The target is a thioredoxin domain-containing protein from Alphaproteobacteria.

Target sequence: MVLHETPVPVPEVVLLDADDAKRSLGDYRGKWVVLNFWATWCAPCRYEMPSLDRLQAAMPEIAVVPVATGRNAVAGIQRFYAEVAIANLPVLRDVKMDLSRGMGVLGLPVTVILNPECQEVARLIGDAEWDSASARAIMAALVKGP

Starting antibody Fv, with each chain numbered sequentially (H: heavy, L: light; target residues have no prefix): VH: QVQLTESGPGLVAPSQSLSITCTVSGFSLSSSLIHWVRQPPGKGLEWLVVILPDGSAYYNSALKSRLSISKDNSKSQVFLKMNSLQTDDTAMYYCARGLIMGYWGQGTTLTVSS VL: DIELTQSPATLSVTPGDSVSLSCRASQSVYNLLHWYQQKSHESPRLLIKYASTLESGIPSRFSGSGSGTDFTLSINSVETEDFGMYFCQQDFGDDPTFGGGTKLEIK

Predicted complex (target, then binder):
Amino acid sequence: MVLHETPVPVPEVVLLDADDAKRSLGDYRGKWVVLNFWATWCAPCRYEMPSLDRLQAAMPEIAVVPVATGRNAVAGIQRFYAEVAIANLPVLRDVKMDLSRGMGVLGLPVTVILNPECQEVARLIGDAEWDSASARAIMAALVKGP
Amino acid sequence: QVQLTESGPGLVAPSQSLSITCTVSGFSLSSSLIHWVRQPPGKGLEWLVVILPDGSAYYNSALKSRLSISKDNSKSQVFLKMNSLQTDDTAMYYCARGLIMGYWGQGTTLTVSS
Amino acid sequence: DIELTQSPATLSVTPGDSVSLSCRASQSVYNLLHWYQQKSHESPRLLIKYASTLESGIPSRFSGSGSGTDFTLSINSVETEDFGMYFCQQDFGDDPTFGGGTKLEIK
Repeated sequence: MVLHETPVPVPEVVLLDADDAKRSLGDYRGKWVVLNFWATWCAPCRYEMPSLDRLQAAMPEIAVVPVATGRNAVAGIQRFYAEVAIANLPVLRDVKMDLSRGMGVLGLPVTVILNPECQEVARLIGDAEWDSASARAIMAALVKGP
Repeated sequence: QVQLTESGPGLVAPSQSLSITCTVSGFSLSSSLIHWVRQPPGKGLEWLVVILPDGSAYYNSALKSRLSISKDNSKSQVFLKMNSLQTDDTAMYYCARGLIMGYWGQGTTLTVSS
Repeated sequence: DIELTQSPATLSVTPGDSVSLSCRASQSVYNLLHWYQQKSHESPRLLIKYASTLESGIPSRFSGSGSGTDFTLSINSVETEDFGMYFCQQDFGDDPTFGGGTKLEIK
């Protein structure tokens, strides 16, 4: 995971939820955010998604926010979530790829940590076991602060 | 052992409604996806609907006005209803389990004829 | 809807031949393309998932390849039990759709 010396602002873009309602990352201000860029066709993304759900369950004070990158049918996302028993994660879509391009996401998966001011402080390229003791310790340390 | 079994009326008159049941065993409907797929005689496969563990459903866009799906987890049964039947609804009707349909029933034949 | 075009419609072969069946999508489905076999009077049977992943219990003479719009199912050394219909299916779009099928028959 790459830590930034200075928090980086996140572009203000429109995301869509499962009902095509407009959403933004600003909706999560006041919380630490685990922002995950994924897609239904991305095998390592699918592999790690259950661990992101377990992380959200273990740390209800944070927001784990998967964002489906590019074109992904809502029905396809929901079928996948159901298959792997996702219970705690939202459906959000970056259909036009405005968020992923604005944040320099070149491949999938990428996970970005946002502070409560909606600024990027760290990122990880590739998949991880997000409910591991080390991953939860990192998130707990970030939430606690200096 | 995973098993799915379809049952239905066999013969129905045009303009009437179809009601068919998928009875499952070897797994829980509260944790599984169930699809319905049909196959007209001598033709290919057409996906109709999926019901999710929580009871929500996604329907084939062309047919959604005529379809409804429900289930009873305690009876291990999934129910498909199709209204306003026409002769071109004549087909074998299958239920299938999984995100990718790895388990299929044997099918039940529906004939729509006057 | 995403249309899948399978070719050829019928393929006549002798047991022992190696064959390839084509599935072409009307737009990219990435790797969200699956293959099924259906023998006469039987239900479909999943062979290949995600374009190239062999389903458990399927003989290794079956393989899949391709991504995007062009997909191939290959059978190395066809056996008598392999004759029947083969369908591709995509689940990238809002509605899953199947191709029209390829009939593999004895020559």

All structures and effects on binding here are computed from a structure prediction model's view of the interface, not measured.

L:Leu32, in CDR-L1, rests against Thr40 and Trp41 in a target loop. Is the antibody predicted to be a worse binder after L:Leu32→Pro?

Result: Yes, far worse, and the model cannot place it on the target with confidence. Proline probably removes leucine's hydrophobic cover for Trp41, and its rigid ring may also distort CDR-L1.

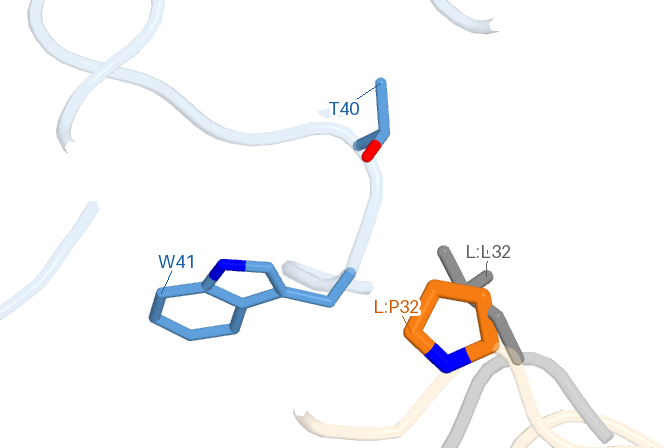
L:Leu32→Pro beside Thr40 and Trp41, with the old side chain in gray, the new one in orange and target residues in blue. Only one of the repeated predictions is pictured each time, with dashes for its possible hydrogen bonds; the text counts only contacts that most of the models share.

L:Tyr50, in CDR-L2, lies against Arg46 on a target helix. Is the L:Tyr50→Phe candidate expected to bind more tightly than the working design, which is still the starting antibody?

Result: No, much less tightly. Phenylalanine still meets Arg46, so the contacts do not explain the drop. The missing hydroxyl may matter beside this charged residue.

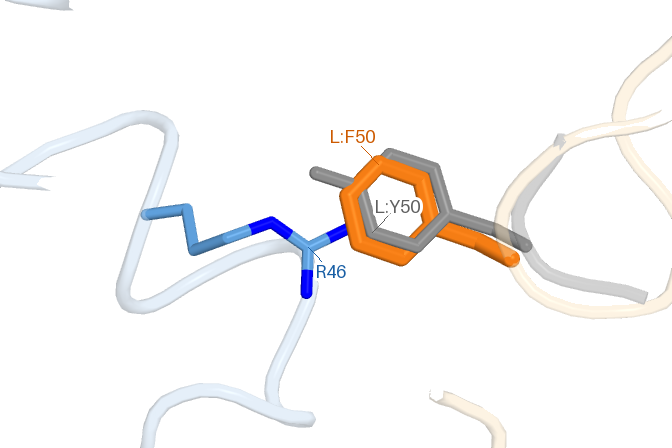
L:Tyr50→Phe beside Arg46.

H:Leu99, in CDR-H3, nestles against the helical residues Arg79, Phe80 and Glu83, and its backbone hydrogen-bonds to Glu83. Following H:Leu99→Phe, how does predicted binding compare with the working design?

Result: It is far worse, with no reliable binding pose. Phenylalanine is also hydrophobic, so the likely problem is shape: a broad, flat ring may not fit where branched leucine does.

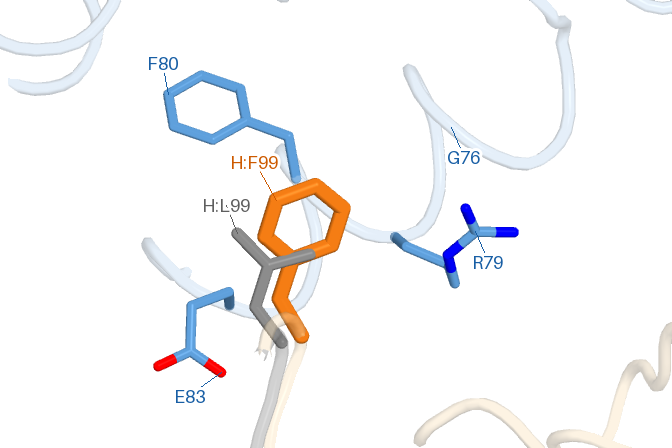
H:Leu99→Phe with Gly76, Arg79, Phe80 and Glu83.

L:Pro96, in CDR-L3, only grazes Arg79. Does L:Pro96→Met improve or worsen modelled binding?

Result: It improves it, and the change joins the working design. Methionine makes real contact with Arg79, probably because its longer, flexible side chain can reach the arginine's hydrocarbon stem.

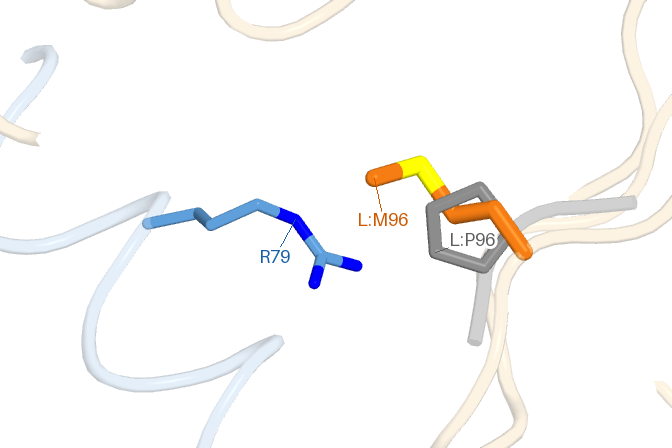
L:Pro96→Met beside Arg79.

L:Tyr30, in CDR-L1, leans on Trp41. Does the L:Tyr30→Gly candidate show enhanced predicted affinity over the working design?

Result: No, greatly diminished. Glycine keeps no stable contact with the target. The loss of an aromatic partner for Trp41 is the likely cause, perhaps compounded by a floppier loop.

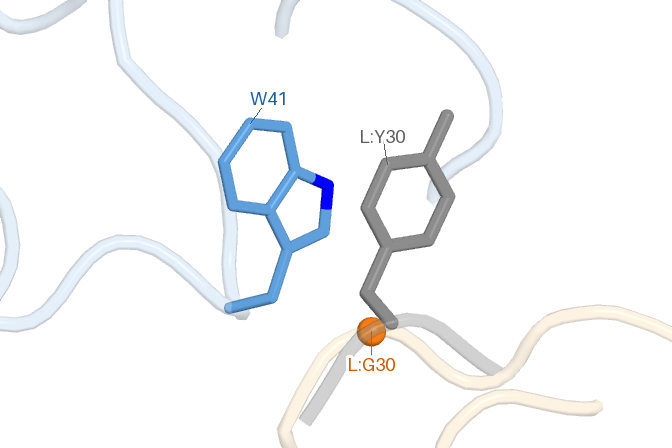
L:Tyr30→Gly beside Trp41.

H:Leu33, in CDR-H1, sits against Arg79, Ala82 and Glu83, on one face of a helix. Is the antibody computed to bind worse after H:Leu33→Phe?

Result: Yes, much worse, and its position on the target becomes uncertain. Leucine already touches residues on neighboring helical turns, and there may be no room for a rigid ring.

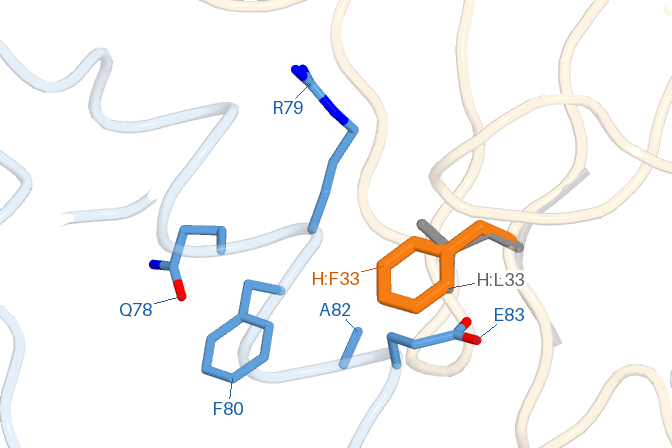
H:Leu33→Phe, laid onto the earlier design's pose, with Gln78, Arg79, Phe80, Ala82 and Glu83.

H:Tyr58, in CDR-H2, contacts Ala75 and Gln78 on the same helix. Is the H:Tyr58→His candidate predicted to bind more tightly than the working design?

Result: Yes, more tightly, so the change is kept alongside L:Met96. Histidine retains the Ala75 contact and hydrogen-bonds to Gln78. Elsewhere, the backbone of L:Gly93 gains a hydrogen bond to Arg79, while H:Val50 loses touch with that arginine. The smaller ring, with its hydrogen-bonding nitrogens, seems to suit the glutamine's amide, though the shift around Arg79 may contribute too.

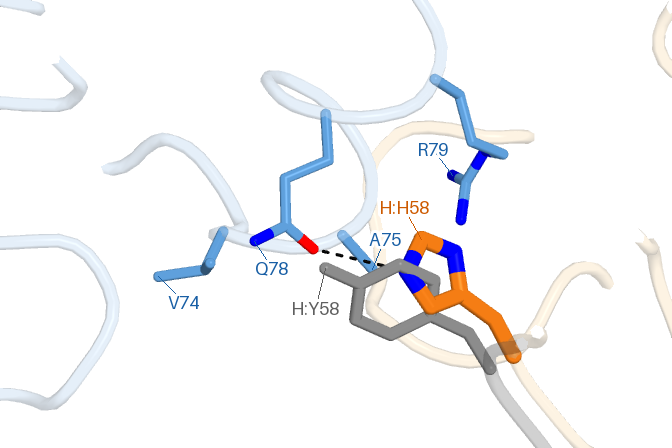
H:Tyr58→His with Val74, Ala75, Gln78 and Arg79.

H:Asp54, in CDR-H2, has no lasting contact with the target. After H:Asp54→Asn, how does expected binding compare with the working design?

Result: It is comparable, and the aspartate stays. Asparagine does not engage the target either, which probably explains why removing the negative charge matters so little.

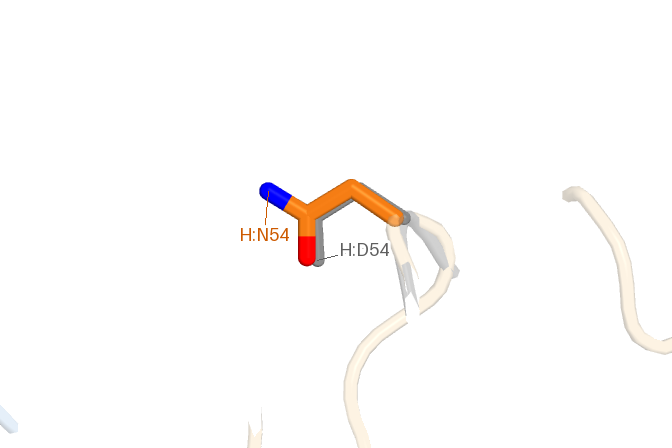
H:Asp54→Asn, with no target residue near enough to draw.

H:Ile100 follows H:Leu99 in CDR-H3 but makes no consistent target contact. Does H:Ile100→Val improve or worsen predicted binding?

Result: Neither; it looks neutral and is not adopted. Valine also stays clear of the target, and as a slightly shorter branched residue it presumably supports the loop in much the same way.

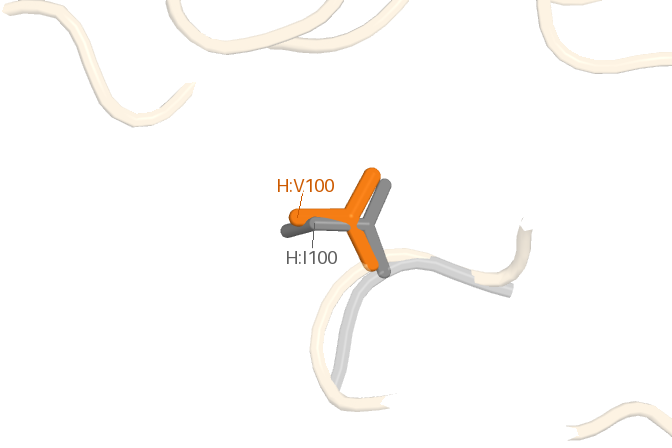
H:Ile100→Val, with no target residue within drawing range.

H:Leu52, in CDR-H2, presses on Gln78 and Ala82. Does the H:Leu52→Ser candidate have enhanced computed affinity over the working design?

Result: No, sharply diminished. Serine only brushes Ala82. H:Leu33 also loses its Ala82 contact, and the hydrogen bond from L:Gly93 to Arg79 disappears. This suggests that leucine's nonpolar bulk both covers the alanine and helps seat the helix for other contacts.

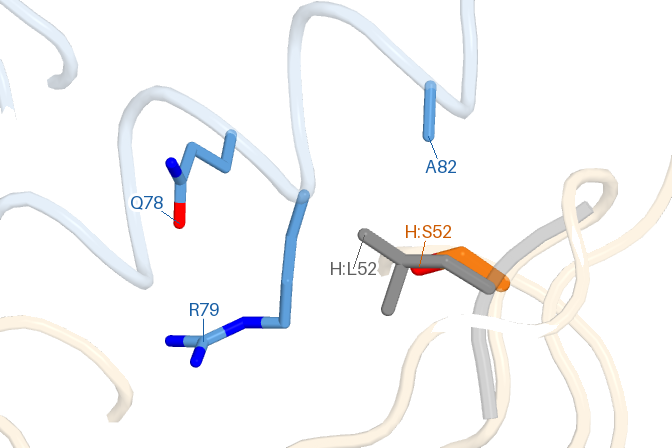
H:Leu52→Ser with Gln78, Arg79 and Ala82.

L:Met96, introduced earlier in CDR-L3, lies along Arg79. Is the antibody predicted to be a worse binder after L:Met96→Tyr?

Result: No, it is predicted to bind better, and tyrosine replaces methionine in the working design. It keeps the Arg79 contact, and H:His58 now touches that arginine too. The progression from proline to methionine to tyrosine suggests that this position rewards more surface against Arg79. An aromatic ring may also interact favorably with the positive charge.

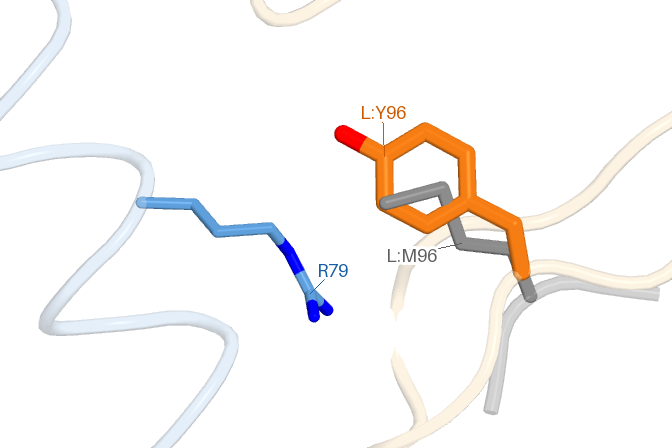
L:Met96→Tyr beside Arg79.

H:Leu99 still contacts Arg79, Phe80 and Glu83, with its backbone bonded to Glu83. Is the H:Leu99→Pro candidate expected to bind more tightly than the working design?

Result: No, far less tightly, and no convincing pose emerges. Proline has no backbone NH to donate to a glutamate, and it constrains the loop. Together with the phenylalanine result, this suggests that the site needs both leucine's shape and an ordinary backbone.

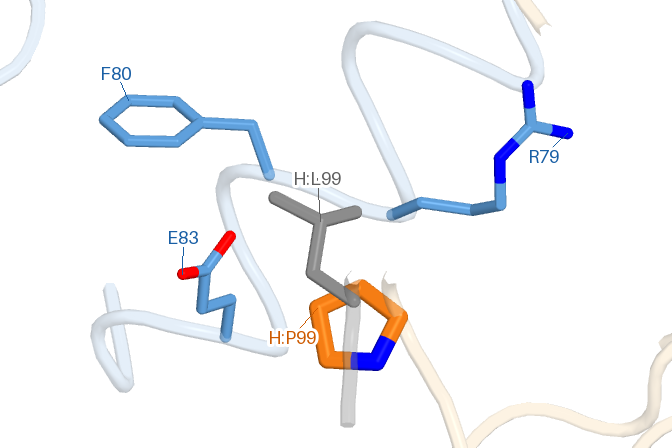
H:Leu99→Pro with Arg79, Phe80 and Glu83.

L:Phe92, in CDR-L3, rests on Arg71 in a target loop. Following L:Phe92→Glu, how does modelled binding compare with the working design?

Result: It is about the same, so phenylalanine remains. Glutamate forms a salt bridge with Arg71, but the charge pair apparently only makes up for the lost ring contact, perhaps because both charges must shed some water to meet.

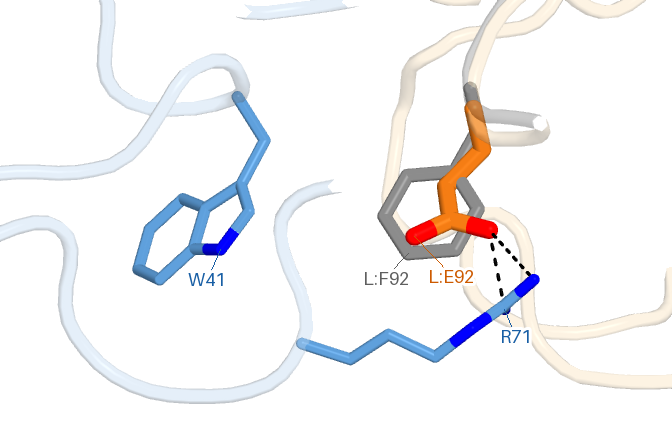
L:Phe92→Glu with Trp41 and Arg71.

H:Leu33 continues to touch Arg79, Ala82 and Glu83. Does H:Leu33→Tyr improve or worsen expected binding?

Result: It worsens it greatly, leaving no dependable pose. A hydroxyl could in principle bond to the charged residues here, but tyrosine fares as phenylalanine did, which points to the ring's bulk as the problem.

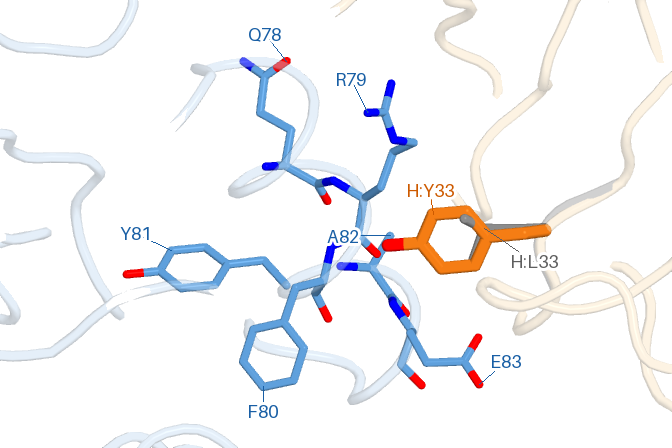
H:Leu33→Tyr, laid onto the earlier design's pose, with target residues Gln78 through Glu83.

With H:Leu33 in place against Arg79, Ala82 and Glu83, does the H:Leu33→Trp candidate show enhanced predicted affinity over the working design?

Result: No, it is much diminished, and again the model cannot settle on a pose. Phenylalanine, tyrosine and tryptophan all behave alike here, consistent with a space too tight for aromatic side chains.

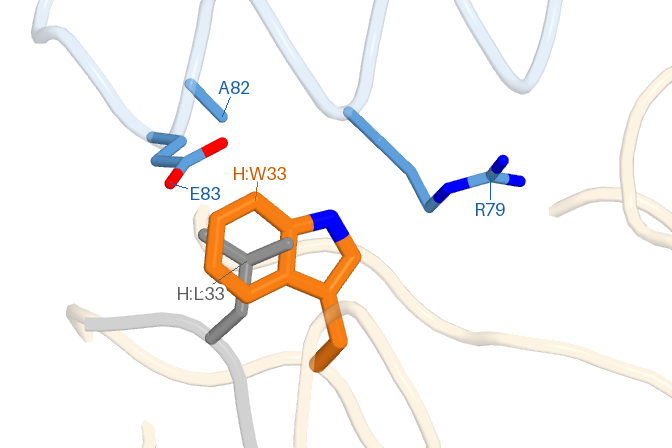
H:Leu33→Trp with Arg79, Ala82 and Glu83.

The best design overall carries H:Tyr58→His and L:Pro96→Tyr. It is predicted to bind far better than the starting antibody, with a confidently modelled interface.

Final sequence: VH: QVQLTESGPGLVAPSQSLSITCTVSGFSLSSSLIHWVRQPPGKGLEWLVVILPDGSAHYNSALKSRLSISKDNSKSQVFLKMNSLQTDDTAMYYCARGLIMGYWGQGTTLTVSS VL: DIELTQSPATLSVTPGDSVSLSCRASQSVYNLLHWYQQKSHESPRLLIKYASTLESGIPSRFSGSGSGTDFTLSINSVETEDFGMYFCQQDFGDDYTFGGGTKLEIK

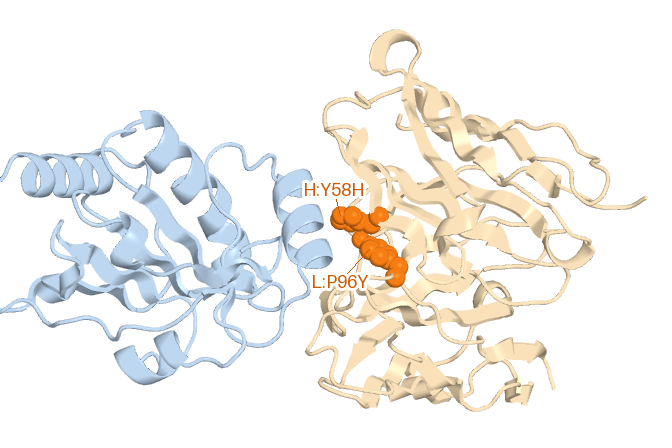
The final complex, with the target in pale blue, the antibody in pale orange and the side chains that differ from the start as orange spheres.

What, then, does this target want from a binder? The predictions favor a close fit to the helix face from Ala75 to Glu83, centered on Arg79. In the final model, L:Tyr96 lies against that arginine, the backbones of L:Gly93 and L:Asp94 hydrogen-bond to it, and H:His58 bonds to both it and Gln78. A large side chain at L:96 and a compact polar ring at H:58 are preferred.

Along the same helix, the predictions favor leucine at H:33, H:52 and H:99, with the H:99 backbone free to bond to Glu83. They argue against aromatics at H:33, serine at H:52, and phenylalanine or proline at H:99.

Around Trp41, they favor the aromatic L:Tyr30 and the hydrophobic L:Leu32 over glycine and proline, respectively. Beside Arg46, L:Tyr50 should keep its hydroxyl. Arg71 accepts either a ring or an acid at L:92, and conservative changes at H:54 and H:100, which do not engage the target, bring no predicted gain.